Side-chain swaps in a minibinder against an anti-sigma factor antagonist

The target is an anti-sigma factor antagonist from Eubacteriales, or possibly one domain of it.

Target sequence: MNMIETDCGTYIRLMVEGRIDVTTSPKLQAQILSCFQKKNELVIDFLNVEYISSAGLRALLIGQKTAISKRGNMKLVNVNDTVMHVLKMSGFQNILNIEA

Starting minibinder: SEEEREERDRKMAREWANALVVIHRMMAKEIKEEEDLEEMKEMLEALKELADEDLEDIKDLFGDKDDDIYEELKEKLEEILEEAEEYVEEAAQ

This is the structural model for those sequences.
Amino acid sequence: MNMIETDCGTYIRLMVEGRIDVTTSPKLQAQILSCFQKKNELVIDFLNVEYISSAGLRALLIGQKTAISKRGNMKLVNVNDTVMHVLKMSGFQNILNIEA
Amino acid sequence: SEEEREERDRKMAREWANALVVIHRMMAKEIKEEEDLEEMKEMLEALKELADEDLEDIKDLFGDKDDDIYEELKEKLEEILEEAEEYVEEAAQ
Repeated sequence: MNMIETDCGTYIRLMVEGRIDVTTSPKLQAQILSCFQKKNELVIDFLNVEYISSAGLRALLIGQKTAISKRGNMKLVNVNDTVMHVLKMSGFQNILNIEA
Repeated sequence: SEEEREERDRKMAREWANALVVIHRMMAKEIKEEEDLEEMKEMLEALKELADEDLEDIKDLFGDKDDDIYEELKEKLEEILEEAEEYVEEAAQ
């Protein structure tokens, strides 16, 4: 799993590539929290994310908690059908800002 | 109004709790499918710690005004933990 952070002025764009699983989710969680130390607006780009596990879902939920506590926003973009299905199974469309 | 805010908070708390239950059911299934007993035991201990953290998080985010949502979540997480403990015990036989 690779991550590329881009400073977009009012927000940070975090591009994630590969699989979000039990081994990579702690890194994703830490990077999201790091981004929120810098700005209150985060866009996570899922274009190259093929898989997300339960640990990855939990990392996103912790990220959303952080966004709420900072009165900021976390948005997922470019989510493919496979990952979107997993997110919808967990009800994340009711919690997170998700743009396909 | 304060009533409208409280209803939105209660609704979000319920959605958050529902998501946690699904995530924990998925984690328990991952334990059941694990073939290495020592890895299963480590995953079970992690699940116990995550349950405690997730219960605290929902209180931090939404307060304690909706005790029914918190208690329902707690009961469901305990049931999931019991199921996961059974998976580990069964594998140890």

All structures and outcomes described here are computed predictions, and none has been measured in the laboratory.

1. Each design is compared with the reference, the best binder so far, which is initially the starting sequence. Leu61Gln replaces a leucine in the binder's second helix that rests against target Lys65 and Ile68. The swap is expected to reduce affinity sharply. Glutamine only grazes Lys65, and the binder's first helix loses contacts with target Asn94, Ile95 and Ile68. A polar amide is probably a poor partner for isoleucine and the hydrocarbon stem of lysine.

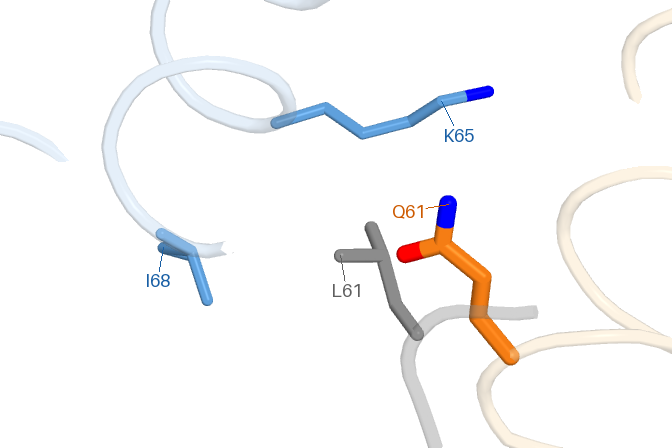
Leu61Gln beside target Lys65 and Ile68, with the old side chain in gray, the new one in orange and target residues in blue. In every panel, a dashed line is a polar contact in that particular model; only those that persist from model to model count as bonds in the text.

2. Met26Phe alters a first-helix residue lying against target Ser54 and Leu57. A large reduction in affinity is expected. Phenylalanine reaches the same partners, but binder Ile23 loses touch with Ser54. The contacts explain little of so large a loss, though a rigid ring may fit poorly where a flexible methionine can adapt.

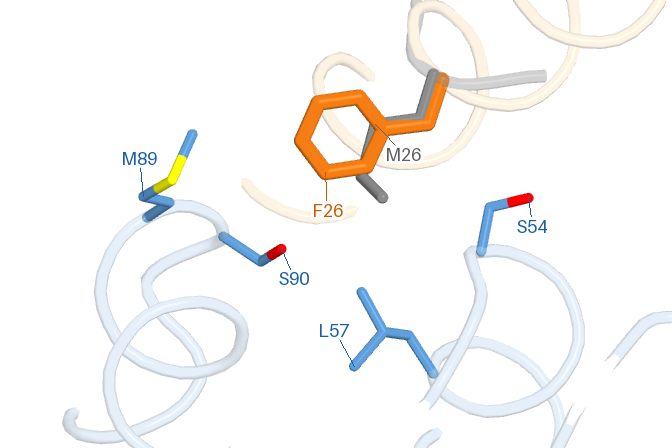
Met26Phe with target Ser54, Leu57, Met89 and Ser90.

3. Met12Glu changes a first-helix methionine that touches target Ile95. This design is expected to reduce affinity. Glutamate finds no lasting partner, and binder Glu15 loses its hydrogen bond to target Asn94. A charged group presumably cannot cover the isoleucine as methionine does.

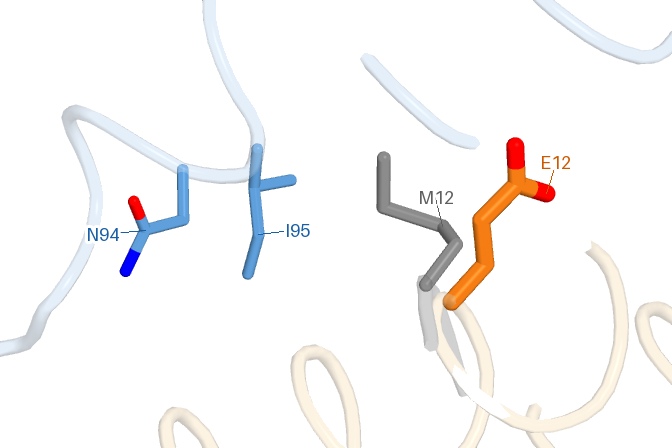
Met12Glu near target Asn94 and Ile95.

4. One turn further along, Glu15Thr replaces the glutamate that lies against target Asn94 and hydrogen-bonds to it. Affinity is expected to fall. Threonine touches Asn94 and Ile95 without forming the bond, and binder Met12 parts from Ile95. The short, branched side chain may be a poorer partner for the asparagine, and it is also less favorable in a helix.

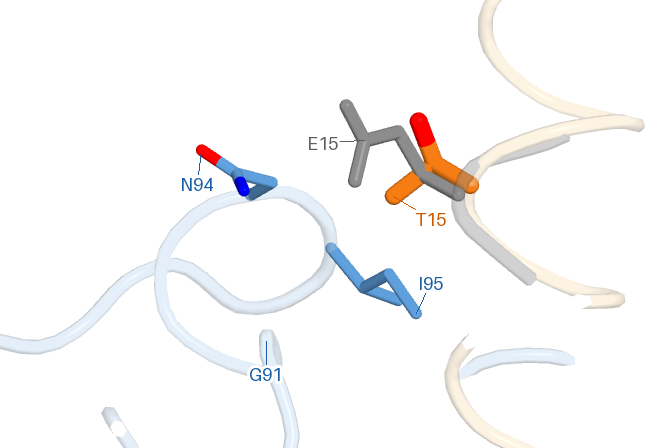
Glu15Thr with target Gly91, Asn94 and Ile95.

5. Met27Ala shortens a first-helix side chain that contacts target Ser54 and Arg58. The swap is expected to enhance affinity, and this design becomes the reference. Alanine hardly reaches Ser54, but binder Glu30, already bonded to that serine, gains a hydrogen bond to its backbone. Removing bulk plausibly lets the helix settle more closely, which would outweigh the methionine's own contacts.

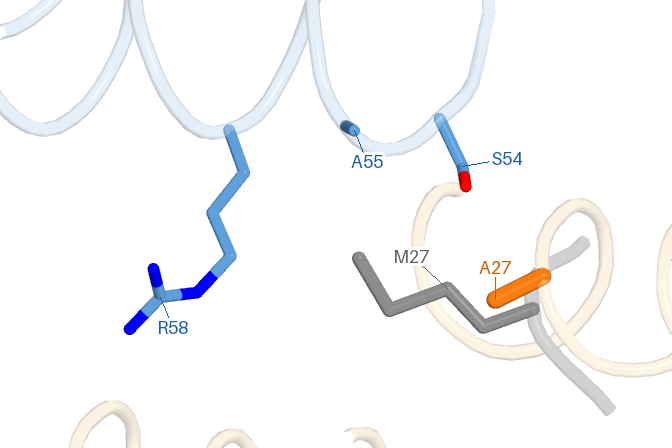
Met27Ala alongside target Ser54, Ala55 and Arg58.

6. With Ala27 in place, Leu20Glu substitutes an acid for the first-helix leucine that meets target Leu61. The expected result is a severe reduction in affinity. No reliable bound arrangement emerges, so the new contacts cannot be described. A likely cause is the cost of stripping water from a carboxylate to bury it against a nonpolar surface.

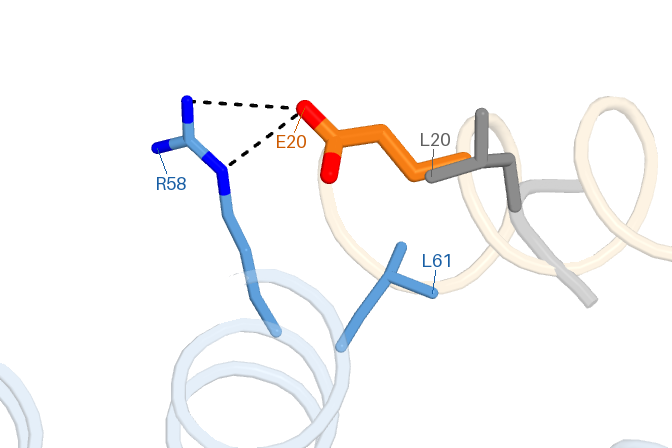
Leu20Glu with target Arg58 and Leu61.

7. Asp54Thr replaces a second-helix aspartate that lies against target Arg58 and forms a salt bridge with it. This swap is expected to reduce affinity greatly. Threonine makes only marginal contact with the arginine. Binder Ile23 trades Arg58 for target Leu61, and binder Trp16 loses target Ile68. The negative charge appears to hold Arg58 in a position on which the surrounding packing depends.

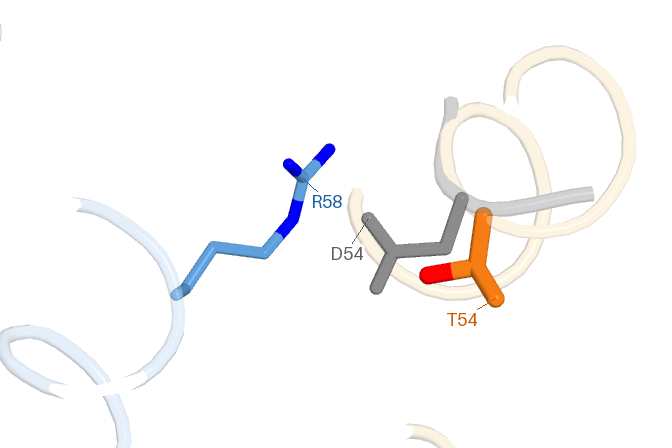
Asp54Thr facing target Arg58.

8. Lys59Val concerns a second-helix residue with no persistent target contact. Affinity is expected to stay about the same, and the reference is retained. Valine also stays clear of the target. Around target Arg58, binder His24 gains a hydrogen bond, while binder Glu53 loses its salt bridge and binder Asp54 its close packing. These indirect changes either offset one another or matter little.

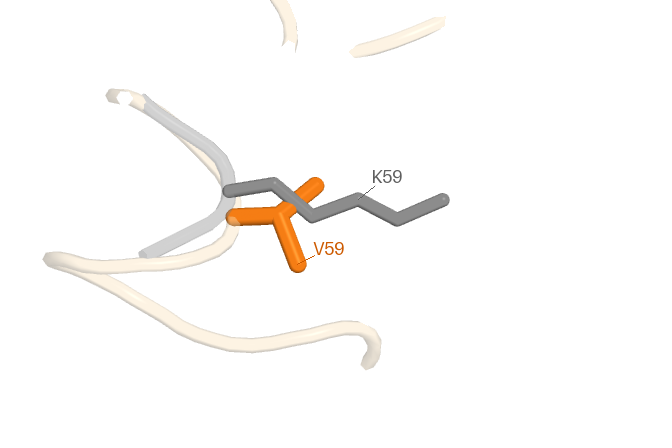
Lys59Val, with no target residue close enough to be drawn.

9. Trp16Asp exchanges a first-helix tryptophan that spreads across target Leu61, Gln64, Lys65, Ile68 and Ile95. The design is expected to reduce affinity. Aspartate touches only Lys65, with which it forms a salt bridge. Binder Ala19 and Ile23 now reach target Leu61, but binder Glu15 loses target Asn94 and binder Asp54 packs less closely with target Arg58. The new charge pair seems insufficient to replace the ring's broad nonpolar coverage.

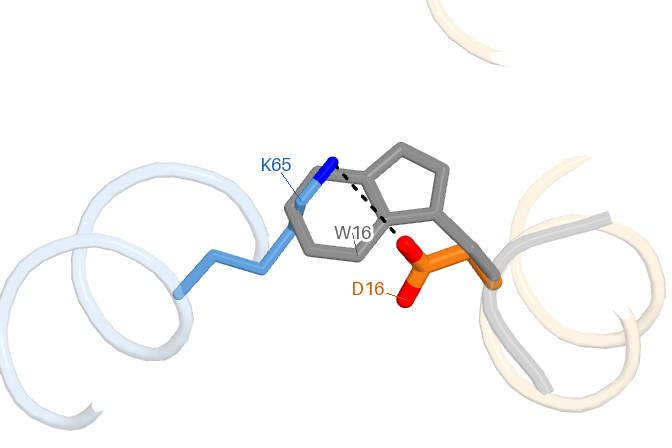
Trp16Asp at target Lys65, with the old binder superimposed on the new pose.

10. Trp16Met puts a flexible, nonpolar side chain in place of the same broadly engaged tryptophan. Here too, reduced affinity is expected. Methionine retains only target Leu61, and the salt bridge from binder Asp60 to target Lys65 disappears. Together with the aspartate result, this suggests that the site rewards the size and flat shape of the ring, and that hydrophobicity alone is not enough.

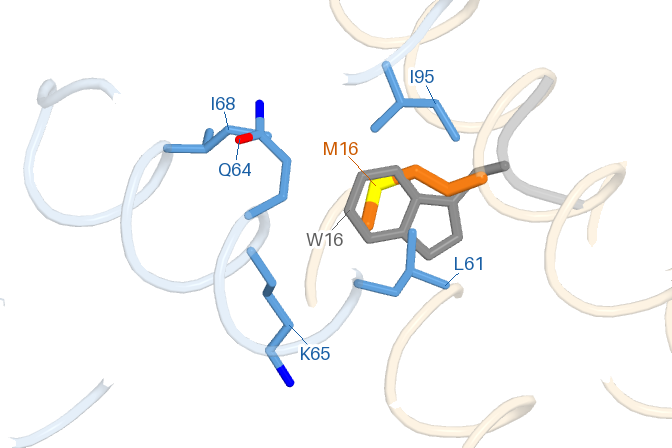
Trp16Met among target Leu61, Gln64, Lys65, Ile68 and Ile95.

11. Glu30Asn changes the first-helix residue that hydrogen-bonds to target Ser54, including its backbone. The swap is expected to lower affinity. Asparagine merely brushes the serine, and the bonds are gone. Being shorter and uncharged, it probably lacks both the reach and the accepting strength of glutamate.

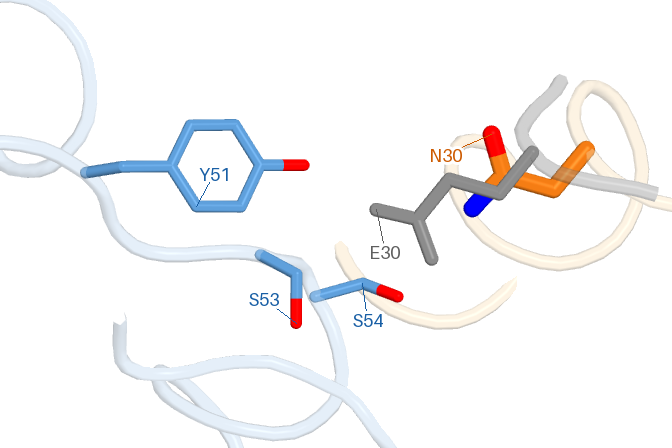
Glu30Asn near target Tyr51, Ser53 and Ser54.

12. Tyr87Phe removes a hydroxyl from a residue in the binder's third helix that has no regular contact with the target. No appreciable change in affinity is expected, and the reference stands. Phenylalanine likewise remains outside the interface, which probably explains the tolerance. Binder Asp54 loses its close packing with target Arg58 at no evident cost.

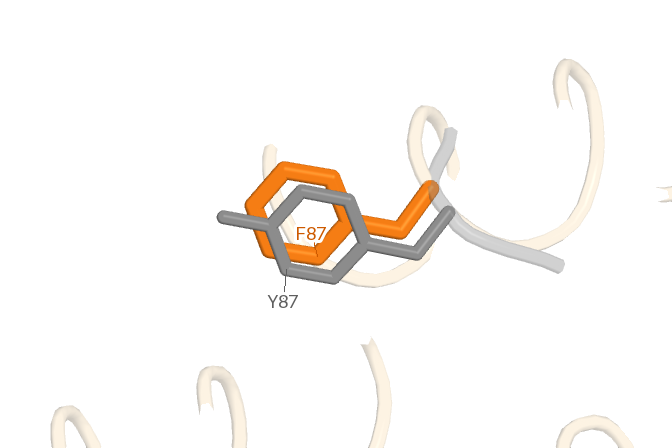
Tyr87Phe, with no target residue near enough to appear.

13. Asp57Ala truncates a second-helix aspartate that both lies against target Lys65 and pairs with its charge. A reduction in affinity is expected. Alanine still touches the lysine but cannot form a salt bridge. Binder Ile23 gains target Leu61, whereas binder Glu15 loses its bond to target Asn94 and binder Trp16 leaves target Ile68. The charge pair seems to help secure this end of the interface.

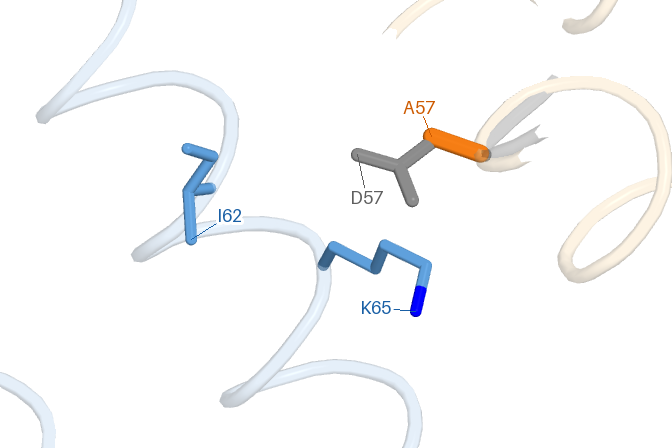
Asp57Ala with target Ile62 and Lys65.

14. Ile23His replaces a first-helix isoleucine nestled among target Ser54, Leu57, Arg58 and Phe92. It is expected to reduce affinity substantially. Histidine hydrogen-bonds to the Ser54 backbone and touches Arg58, but abandons Leu57 and Phe92. Binder Leu20 loses target Leu61, binder Glu30 its backbone bond to Ser54, and binder Glu53 its salt bridge. The polar ring apparently competes with Glu30 while leaving the hydrophobic surface poorly filled.

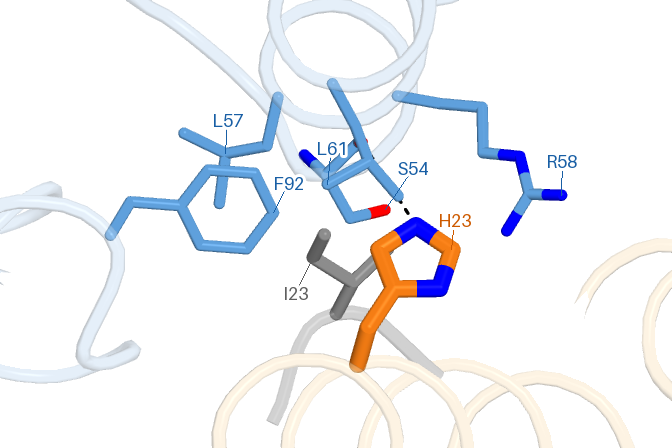
Ile23His surrounded by target Ser54, Leu57, Arg58, Leu61 and Phe92.

15. Leu61Phe enlarges the binder's second-helix leucine that rests on target Lys65 and Ile68. Affinity is expected to be essentially unchanged, so leucine stays. Phenylalanine keeps both partners, although binder Asp60 loses its salt bridge to Lys65 and binder Asp54 its close packing with target Arg58. Set against the glutamine result, this implies that nonpolar character matters more here than exact shape.

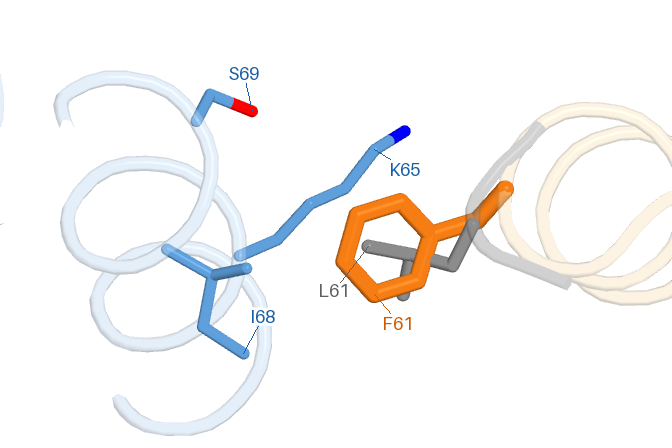
Leu61Phe with target Lys65, Ile68 and Ser69.

16. Leu50Asn places an amide where a second-helix leucine leans against target Arg58. This design is expected to enhance affinity and becomes the reference. Asparagine preserves the contact and adds a hydrogen bond to the arginine, with no other contacts changing. Its carbonyl oxygen can accept a bond from the guanidinium group, which leucine cannot do, and this is the likely source of the gain.

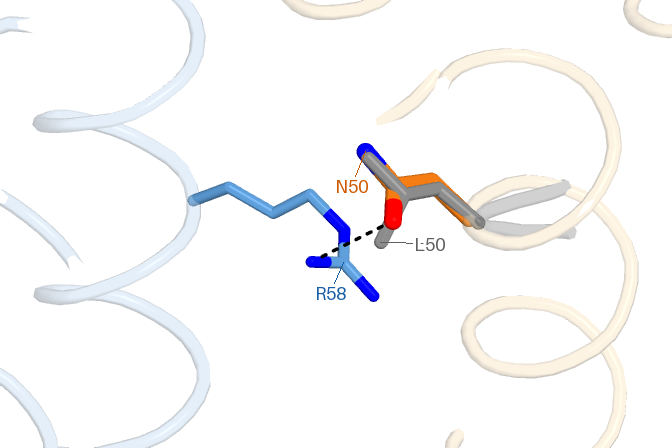
Leu50Asn next to target Arg58.

17. On the reference carrying Ala27 and Asn50, Glu15Asp shortens the first-helix acid that hydrogen-bonds to target Asn94 and now also touches target Ile95. The expected affinity is much the same, and glutamate is kept. Aspartate remains against Asn94 but loses the bond and the Ile95 contact. The hydrogen bond alone is therefore unlikely to explain the earlier loss with threonine, which may instead reflect branching or the missing charge.

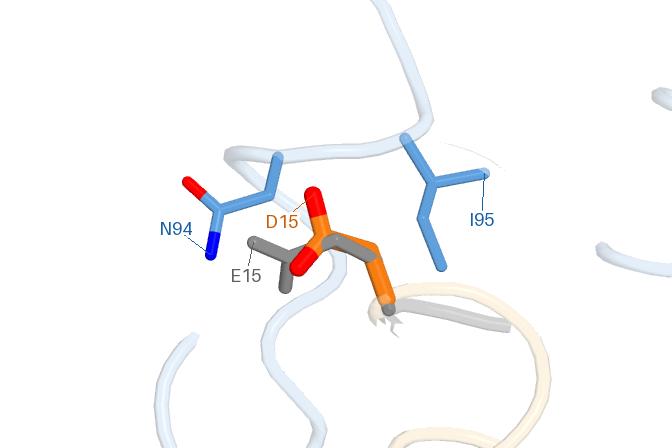
Glu15Asp with target Asn94 and Ile95.

18. Lys59Val is applied again, now with Asn50 present, to a second-helix lysine that still has no steady target partner. It is expected to leave affinity about level and is not carried forward. Valine again finds no partner, and this time nothing shifts elsewhere. The position appears to contribute little to recognition in either background.

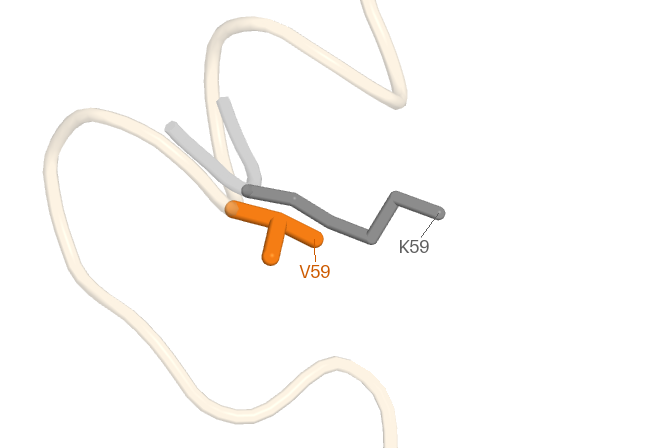
Lys59Val in the Asn50 background, with no target residue within drawing range.

The best design overall carries Met27Ala and Leu50Asn. It is expected to enhance affinity greatly over the starting binder, and its interface is predicted with confidence.

Final sequence: SEEEREERDRKMAREWANALVVIHRMAAKEIKEEEDLEEMKEMLEALKENADEDLEDIKDLFGDKDDDIYEELKEKLEEILEEAEEYVEEAAQ

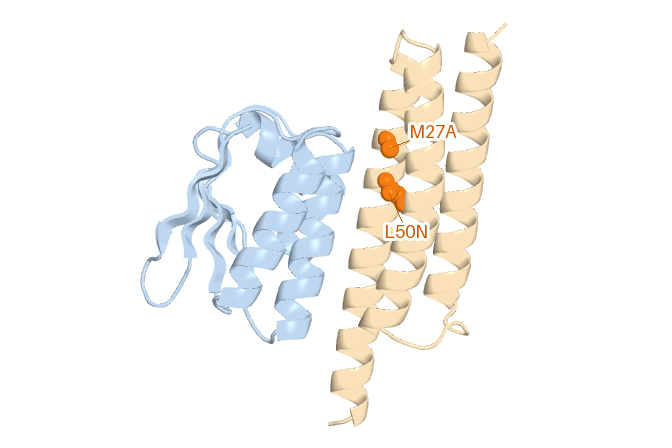
The final complex, with the target in pale blue, the binder in pale orange and side chains that differ from the start as orange spheres.

The predictions favor a binder that covers the target's nonpolar surface with well-fitted side chains. On the first helix, this means a broad aromatic Trp16 spanning target Leu61, Ile68 and Ile95, Leu20 against target Leu61, Ile23 against target Leu57 and Phe92, and a flexible Met26 beside target Ser54, Leu57 and Val86. Binder position 61 needs a hydrophobic residue for target Lys65 and Ile68, with leucine and phenylalanine both serving. Methionine is preferred to glutamate at binder position 12, although its contact with target Ile95 does not persist in the final model.

Around this surface, the predictions favor polar partners of suitable charge and reach. Target Arg58 takes the binder's acidic Asp54 and Glu53 together with a hydrogen bond from Asn50, and target Lys65 takes binder Asp57 and Asp60. Of these acids, only Asp54 and Asp57 are tested directly. Target Ser54 is best served by a long acceptor, binder Glu30, with a small residue at binder position 27. Either acid suits binder position 15 beside target Asn94, while binder positions 59 and 87 tolerate the swaps tried.

The changes to avoid, on these predictions, are polar or charged groups at the binder's hydrophobic positions 12, 16, 20, 23 and 61, a smaller side chain at 16, a rigid ring at 26, threonine at 15, and loss of the carboxylates at 30, 54 and 57. A new hydrogen bond or salt bridge is not expected to repay the loss of well-fitted hydrophobic packing.